# Substitutions in a minibinder against butyrate kinase

The target is butyrate kinase from Clostridia.

Target sequence: MSYKLLIINPGSTSTKISVFEDEKEVFGETIRHSSEEIGEFKHISDQQNFRTEVILKILKDNKIDIKELDAVVGRGGF

Starting binder sequence: QVEPAEFELPGGGPPVFVYPADARNPPRIARRVARVLDRAGRRREPVSPEEARQRREFARAVYDRIFNQ

Modelled complex:
């Protein structure tokens, strides 16, 4: 049985996401965020919510079944 | 609230936070994640404790949306 990992690598202007099945990357996307979009939020929690929704939409649009994920992994920038 | 496994890769760089889907999963998933990230490895500068906390909280937010809502 394989392990499915969502890897989230946020940066200041972009977020890289990857989905791995065991040691193989099966999906990858770099999401760029403009400073203007980020600057629209007064609170960091609102910014995190916006970025989270973007990630979830990308996964859905690419037919990634998030309920089959075994872990969510956070890491620093590229 | 699930506490993530937190570790640093050999060779340094930003910390890694692993939020397993099932809190009762064996701790071996952290070793598997470390192996995956080490193979993809790129050198990264360390981040400040404040930035590390923000990245930890962001990953938790995504995890919560997937598994707790």

Every structure and outcome here is a computed prediction, not a measurement.

Mutant 1. Binder Tyr19 forms a backbone hydrogen bond with target Val72, while binder Pro26 has no regular partner. What happens on changing Tyr19 to Lys and Pro26 to Val? Result: The mutant outperforms the start in silico and becomes the running best. Lys19 bonds to the target backbone at Lys67 and Asp70, and binder Pro15 replaces Phe17 in pairing with target Gly74. The binder strand may have found a more favorable alignment.

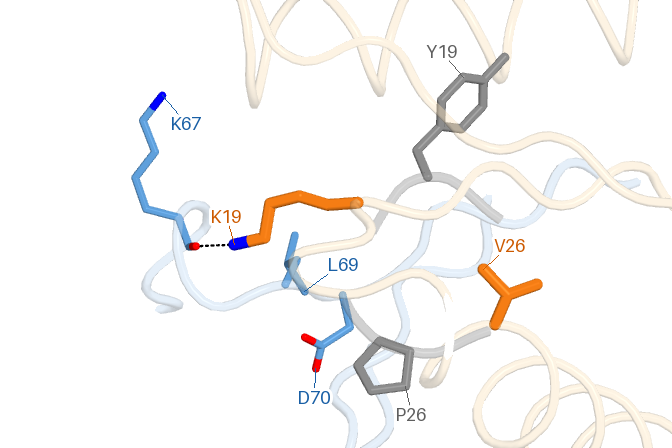
Tyr19 to Lys and Pro26 to Val, with old side chains gray (overlaid on the new pose), new ones orange, and target Lys67, Leu69 and Asp70 blue. Dashes in these pictures mark polar contacts in a single prediction; the text follows the consensus of the predictions, so the two can differ.

Mutant 2. Binder Arg39 forms a salt bridge with target Glu23; binder Arg65 forms one with target Glu53 and touches Thr52 and Leu56. How do Arg39 to Ser and Arg65 to Tyr fare? Result: They rank worse than the running best. Tyr65 keeps the packing, but both salt bridges disappear, which probably accounts for the drop.

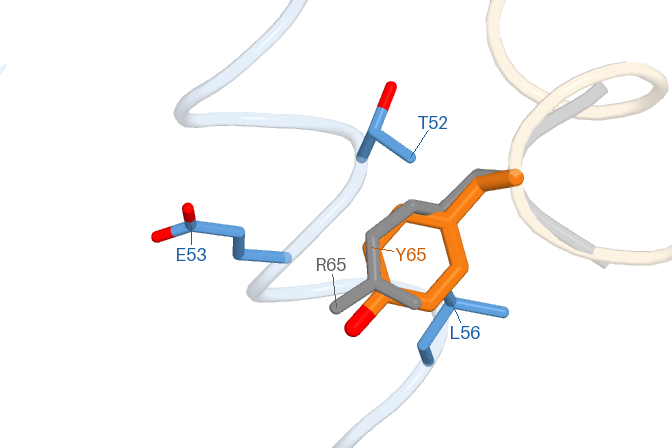
Arg65 to Tyr, with target Thr52, Glu53 and Leu56.

Mutant 3. Binder Arg28 touches target Tyr3, and binder Phe58 nestles among target Ile8, Pro10, Gln48, Arg51, Ile55 and Phe78. What follows from Arg28 to Ile and Phe58 to Asn? Result: The pair underperforms in silico. Ile28 keeps its contact, but Asn58 only grazes the pocket and the binder shifts. A small polar amide seems ill suited to this largely nonpolar site.

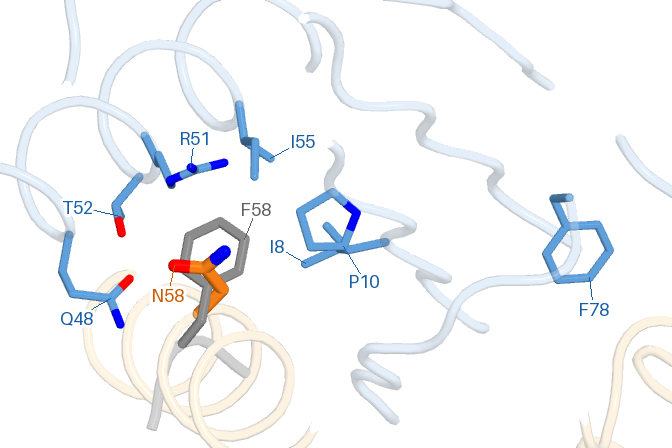
Phe58 to Asn, with target Ile8, Pro10, Gln48 and Arg51.

Mutant 4. Binder loop residue Pro14 rests on target Val73 and Arg75, and strand residue Val18 on target Ala71. Where do Pro14 to Tyr and Val18 to Ser rank? Result: They rank better, and both carry forward. Tyr14 keeps the same partners, Ser18 makes only faint contact, and binder Lys19 and Asp22 settle against target Asp70. The larger ring may cover the surface better, though neither substitution is tested alone.

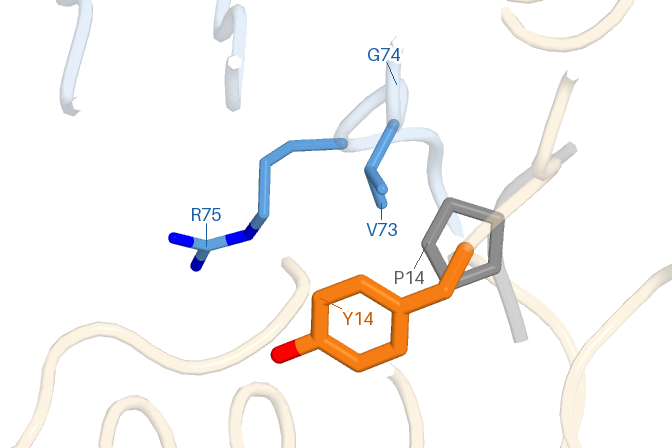
Pro14 to Tyr, with target Val73, Gly74 and Arg75.

Mutant 5. Binder Gly13 shares a backbone hydrogen bond with target Gly76, and Val33, in the binder's first helix, meets target Ile7 and Phe20. What about Gly13 to Glu with Val33 to Met? Result: This mutant ranks worse. The backbone bond goes, and Met33 trades target Ile7 for Leu5, Asp22 and Glu23. The loop may need glycine's flexibility, or methionine may be too long.

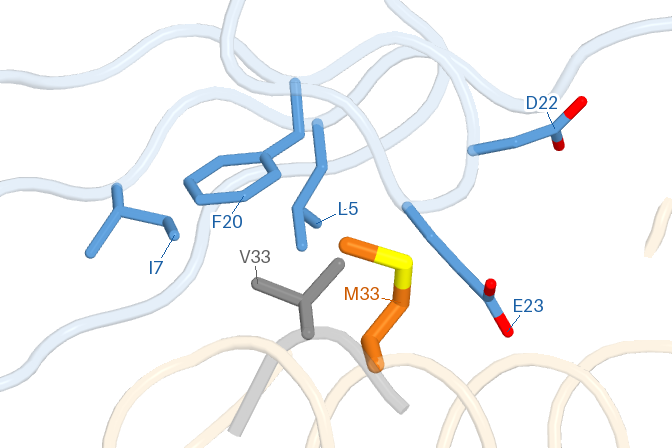
Val33 to Met, with target Leu5, Ile7, Phe20, Asp22 and Glu23.

Mutant 6. In the binder's second helix, Ala61 has no consistent contact and Tyr63 touches target Val72. How do Ala61 to Phe and Tyr63 to Phe compare with the running best? Result: They outperform it in silico and are kept. Phe61 reaches target Gln48, Asn49 and Thr52, while Phe63 stays on target Val72. New packing against the target helix plausibly helps, although removing the hydroxyl may contribute too.

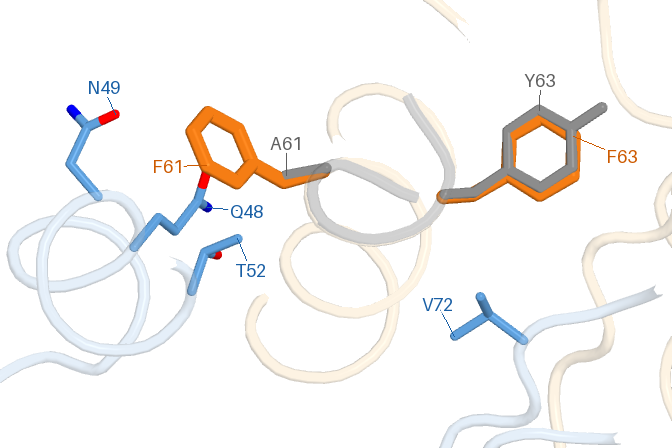
Ala61 to Phe and Tyr63 to Phe, with target Gln48, Asn49, Thr52 and Val72.

Mutant 7. Binder Tyr14 lies against target Val73 and Arg75, and binder Phe58 fills its pocket. What comes of Tyr14 to Pro and Phe58 to Leu? Result: The design ranks worse. Pro14 touches target Gly74 and Arg75, and Leu58 falls short of target Ile44 and Ile55. Leucine probably underfills the pocket, but undoing the earlier tyrosine substitution could also matter.

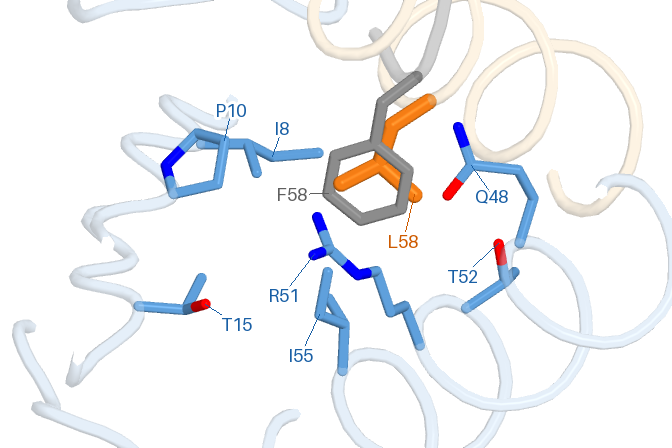
Phe58 to Leu, with target Ile8, Pro10, Gln48, Arg51 and Ile55.

Mutant 8. Binder Asp22 touches target Tyr3 and the similarly charged Asp70; binder Phe67 touches target Leu69. What is the effect of Asp22 to Glu and Phe67 to Ala? Result: The ranking is essentially unchanged, so the running best stays. Glu22 preserves both the contacts and the unfavorable charge pairing. Ala67 loses its contact, suggesting that this ring contributes little.

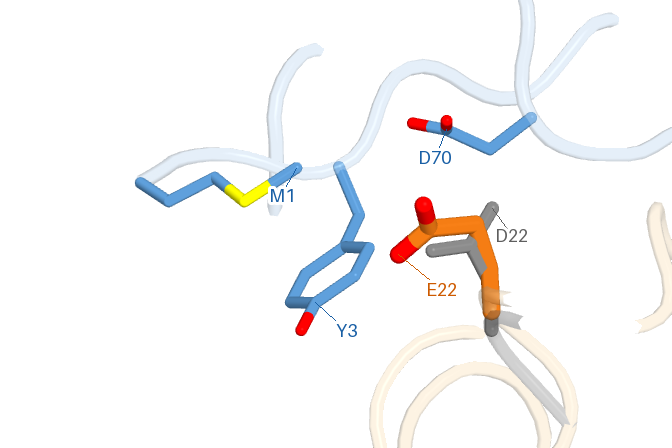
Binder Asp22 to Glu, with target Met1, Tyr3 and Asp70.

Mutant 9. Along the binder's first helix, Ile29 contacts target Leu5 and Asp22, and Leu37 contacts target Phe20. How do Ile29 to Thr and Leu37 to Ala perform? Result: They rank far worse. Thr29 keeps its partners and adds target Tyr3, but Ala37 no longer reaches target Phe20. Stripping nonpolar bulk from this helix face is the likely cost.

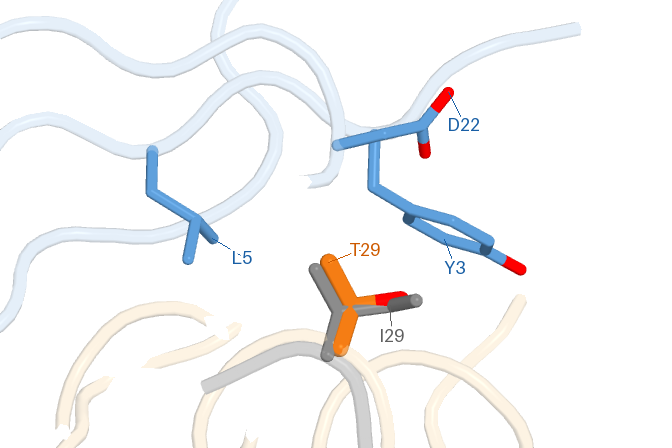
Ile29 to Thr, with target Tyr3, Leu5 and Asp22.

Mutant 10. Binder Phe58 occupies its pocket, and binder Phe61 covers target Gln48, Asn49 and Thr52. What happens with Phe58 to Leu and Phe61 to Gln? Result: In silico, the mutant underperforms. Leu58 loses target Ile8, Ile44 and Ile55, while Gln61 hydrogen-bonds to target Asn49 and Thr52. The polar bonds apparently cannot repay the lost aromatic packing.

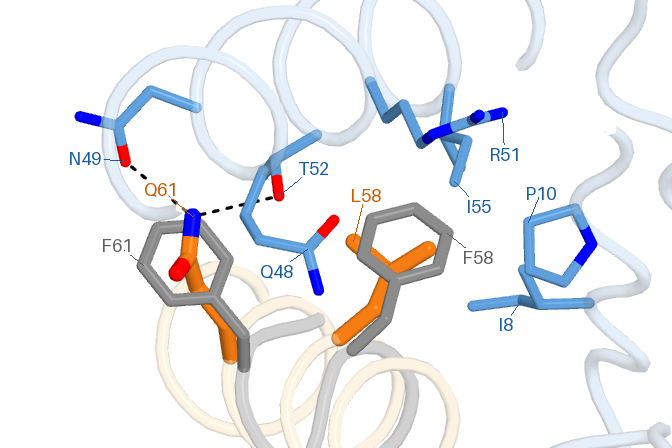
Phe58 to Leu and Phe61 to Gln, with target Ile8, Gln48, Asn49 and Thr52.

Mutant 11. Binder Arg44 brushes the target loop from Arg75 to Phe78, and binder Phe63 rests on target Val72. Where do Arg44 to Gln and Phe63 to Ile leave the design? Result: It ranks far worse. Gln44 lies against target Arg75 and Gly76, and Ile63 retains target Val72. These contacts do not explain so large a fall, though binder Gly13 also loses its backbone bond.

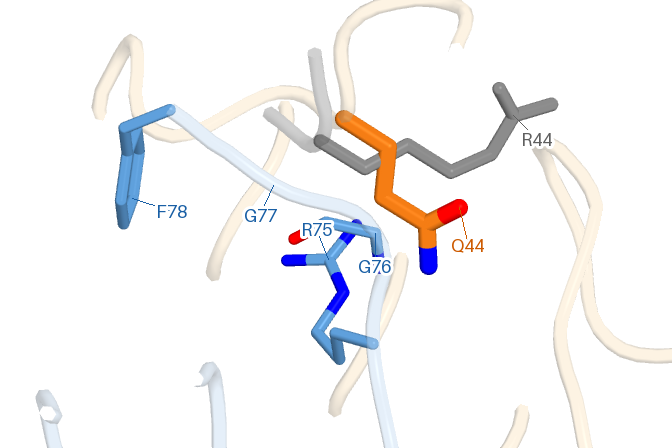
Arg44 to Gln, with target Arg75, Gly76, Gly77 and Phe78.

Mutant 12. In the binder's second helix, Pro49 makes no lasting contact and Gln54 touches target His43. What do Pro49 to Leu and Gln54 to Pro do? Result: Together they underperform in silico. Neither new residue engages the target. Proline lacks a backbone hydrogen-bond donor, so placing it inside the helix may distort it.

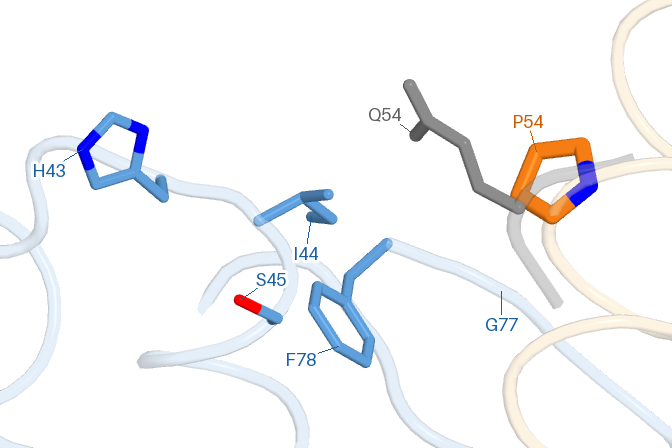
Gln54 to Pro, with target His43, Ile44 and Ser45.

Mutant 13. Binder Tyr14 contacts target Val73 and Arg75, and binder Val33 contacts target Ile7 and Phe20. How does Tyr14 to Val with Val33 to Lys rank? Result: Worse than the running best. Val14 only skims the surface, and Lys33 leaves its partners for target Leu5. A long, charged side chain probably fits this nonpolar patch poorly, and the lost ring may add to the cost.

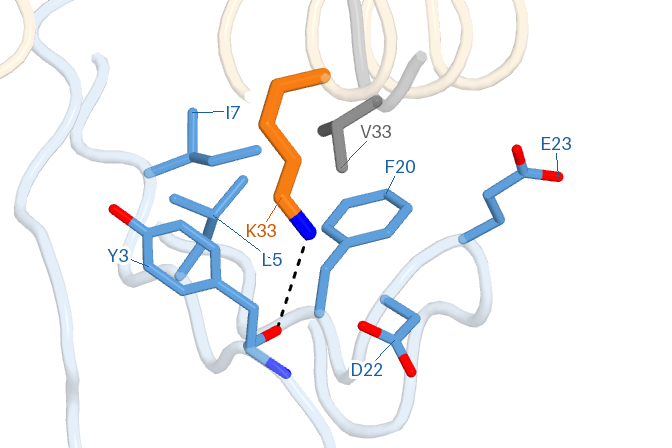
Val33 to Lys, with target Leu5, Ile7 and Phe20.

Mutant 14. Binder Leu37 meets target Phe20, and binder Ala59 meets target Ile8. What follows from Leu37 to Val and Ala59 to Leu? Result: The combination ranks worse. Val37 adds target Arg75, while Leu59 exchanges target Ile8 for Val72, Gly74 and Phe78. Binder Gly13, Tyr14 and Ile29 lose contacts, hinting that extra bulk at position 59 disturbs the wider fit.

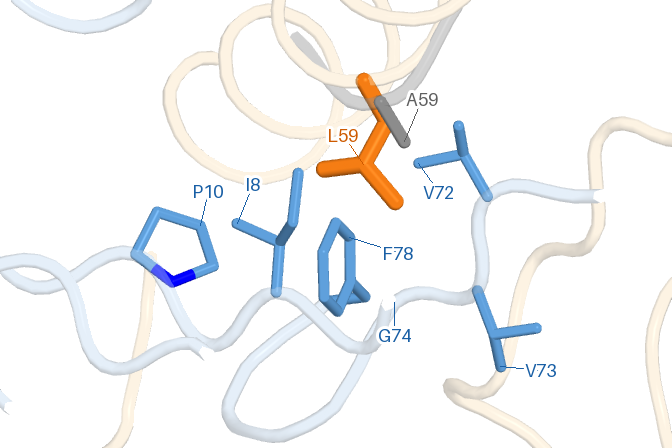
Ala59 to Leu, with target Ile8, Val72, Gly74 and Phe78.

Mutant 15. Binder Pro15 pairs through its backbone with target Gly74, and binder Phe63 touches target Val72. What about Pro15 to Arg and Phe63 to Val? Result: This pair underperforms in silico. Both interactions survive, but binder Ala59 and Val62 lose packing. Valine may support these neighbors less well than a ring, or the strand may miss proline's rigidity.

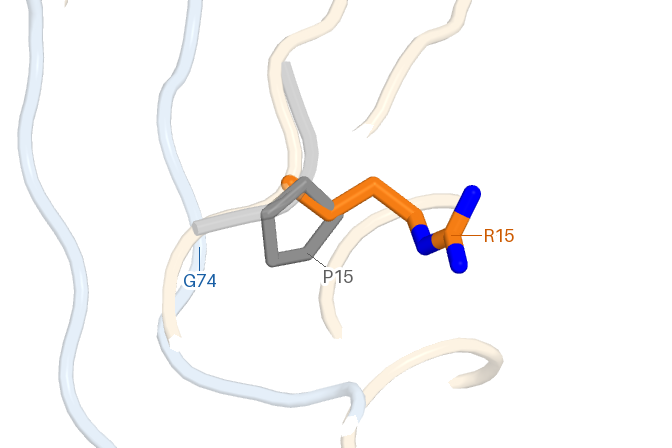
Pro15 to Arg, with target Gly74.

Mutant 16. Binder Val26 now touches target Ala71, and binder Phe61 lies across target Gln48, Asn49 and Thr52. How do Val26 to Asp and Phe61 to Leu fare? Result: They underperform by a wide margin in silico. Asp26 holds no contact, Leu61 loses target Thr52, and the binder changes position. Weakening nonpolar packing on both helices at once probably unsettles it.

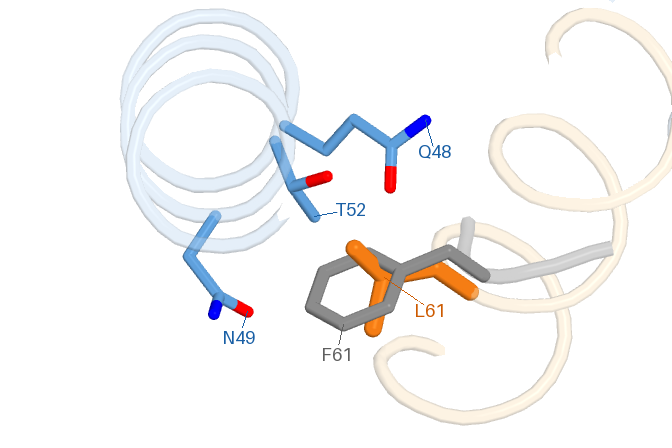
Phe61 to Leu, with target Gln48, Asn49 and Thr52.

Mutant 17. Binder Phe58 sits in the pocket bordered by target Gln48 and Arg51, and binder Phe63 on target Val72. What comes of Phe58 to Asp and Phe63 to Tyr? Result: The mutant ranks worse. Asp58 hydrogen-bonds to target Gln48 and forms a salt bridge with Arg51, but abandons the nonpolar residues. Tyr63 keeps its contact. Filling the pocket seems to matter more than matching charge.

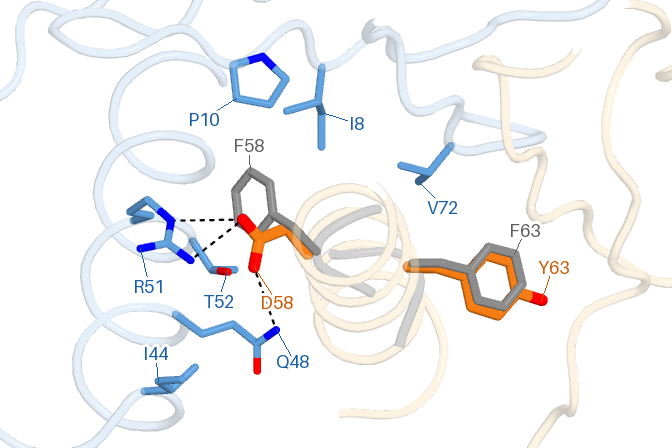
Phe58 to Asp and Phe63 to Tyr, with target Ile8, Gln48, Arg51 and Val72.

Mutant 18. With binder Phe58 in the same pocket and Phe63 against target Val72, how do Phe58 to Tyr and Phe63 to Leu compare? Result: They rank far worse. Tyr58 loses target Ile8, Ile44 and Ile55, while Leu63 keeps its partner. The hydroxyl may be costly to bury, though losing the ring at position 63 could share the blame.

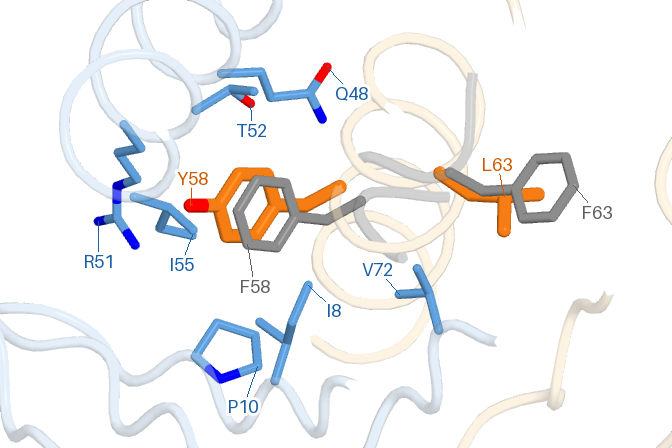
Phe58 to Tyr and Phe63 to Leu, with target Ile8, Pro10, Ile55 and Val72.

The overall best is mutant 6, which ranks far better than the start and has a confidently predicted interface. It carries Pro14 to Tyr, Val18 to Ser, Tyr19 to Lys, Pro26 to Val, Ala61 to Phe and Tyr63 to Phe.

Final binder sequence: QVEPAEFELPGGGYPVFSKPADARNVPRIARRVARVLDRAGRRREPVSPEEARQRREFARFVFDRIFNQ

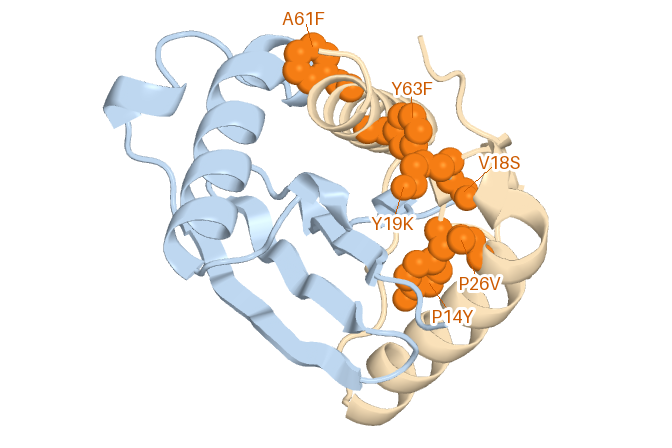
The final complex, with the target pale blue, the binder pale orange and the substituted side chains as orange spheres.

What does this target want from a binder? Because substitutions come in pairs, preferences at single positions are inferences. On the binder's second helix, the predictions favor Phe58 in the pocket around target Ile8 and Ile55, Phe61 across the target helix, Phe63 on target Val72, and a small residue at 59. On the first helix, they favor nonpolar Val26, Ile29, Val33 and Leu37 against the target's strands. Along the binder's strand and adjoining loops, they favor a ring at 14 and backbone hydrogen bonds from Gly13, Pro15, Phe17 and Lys19, whose positive charge also pairs with target Asp70.

The predictions disfavor replacing binder Phe58, even with leucine or tyrosine, and trading aromatic packing for polar bonds. They also count against long side chains at 33, shrinking the first helix's nonpolar face, putting proline at 54, and removing Arg39 and Arg65 together.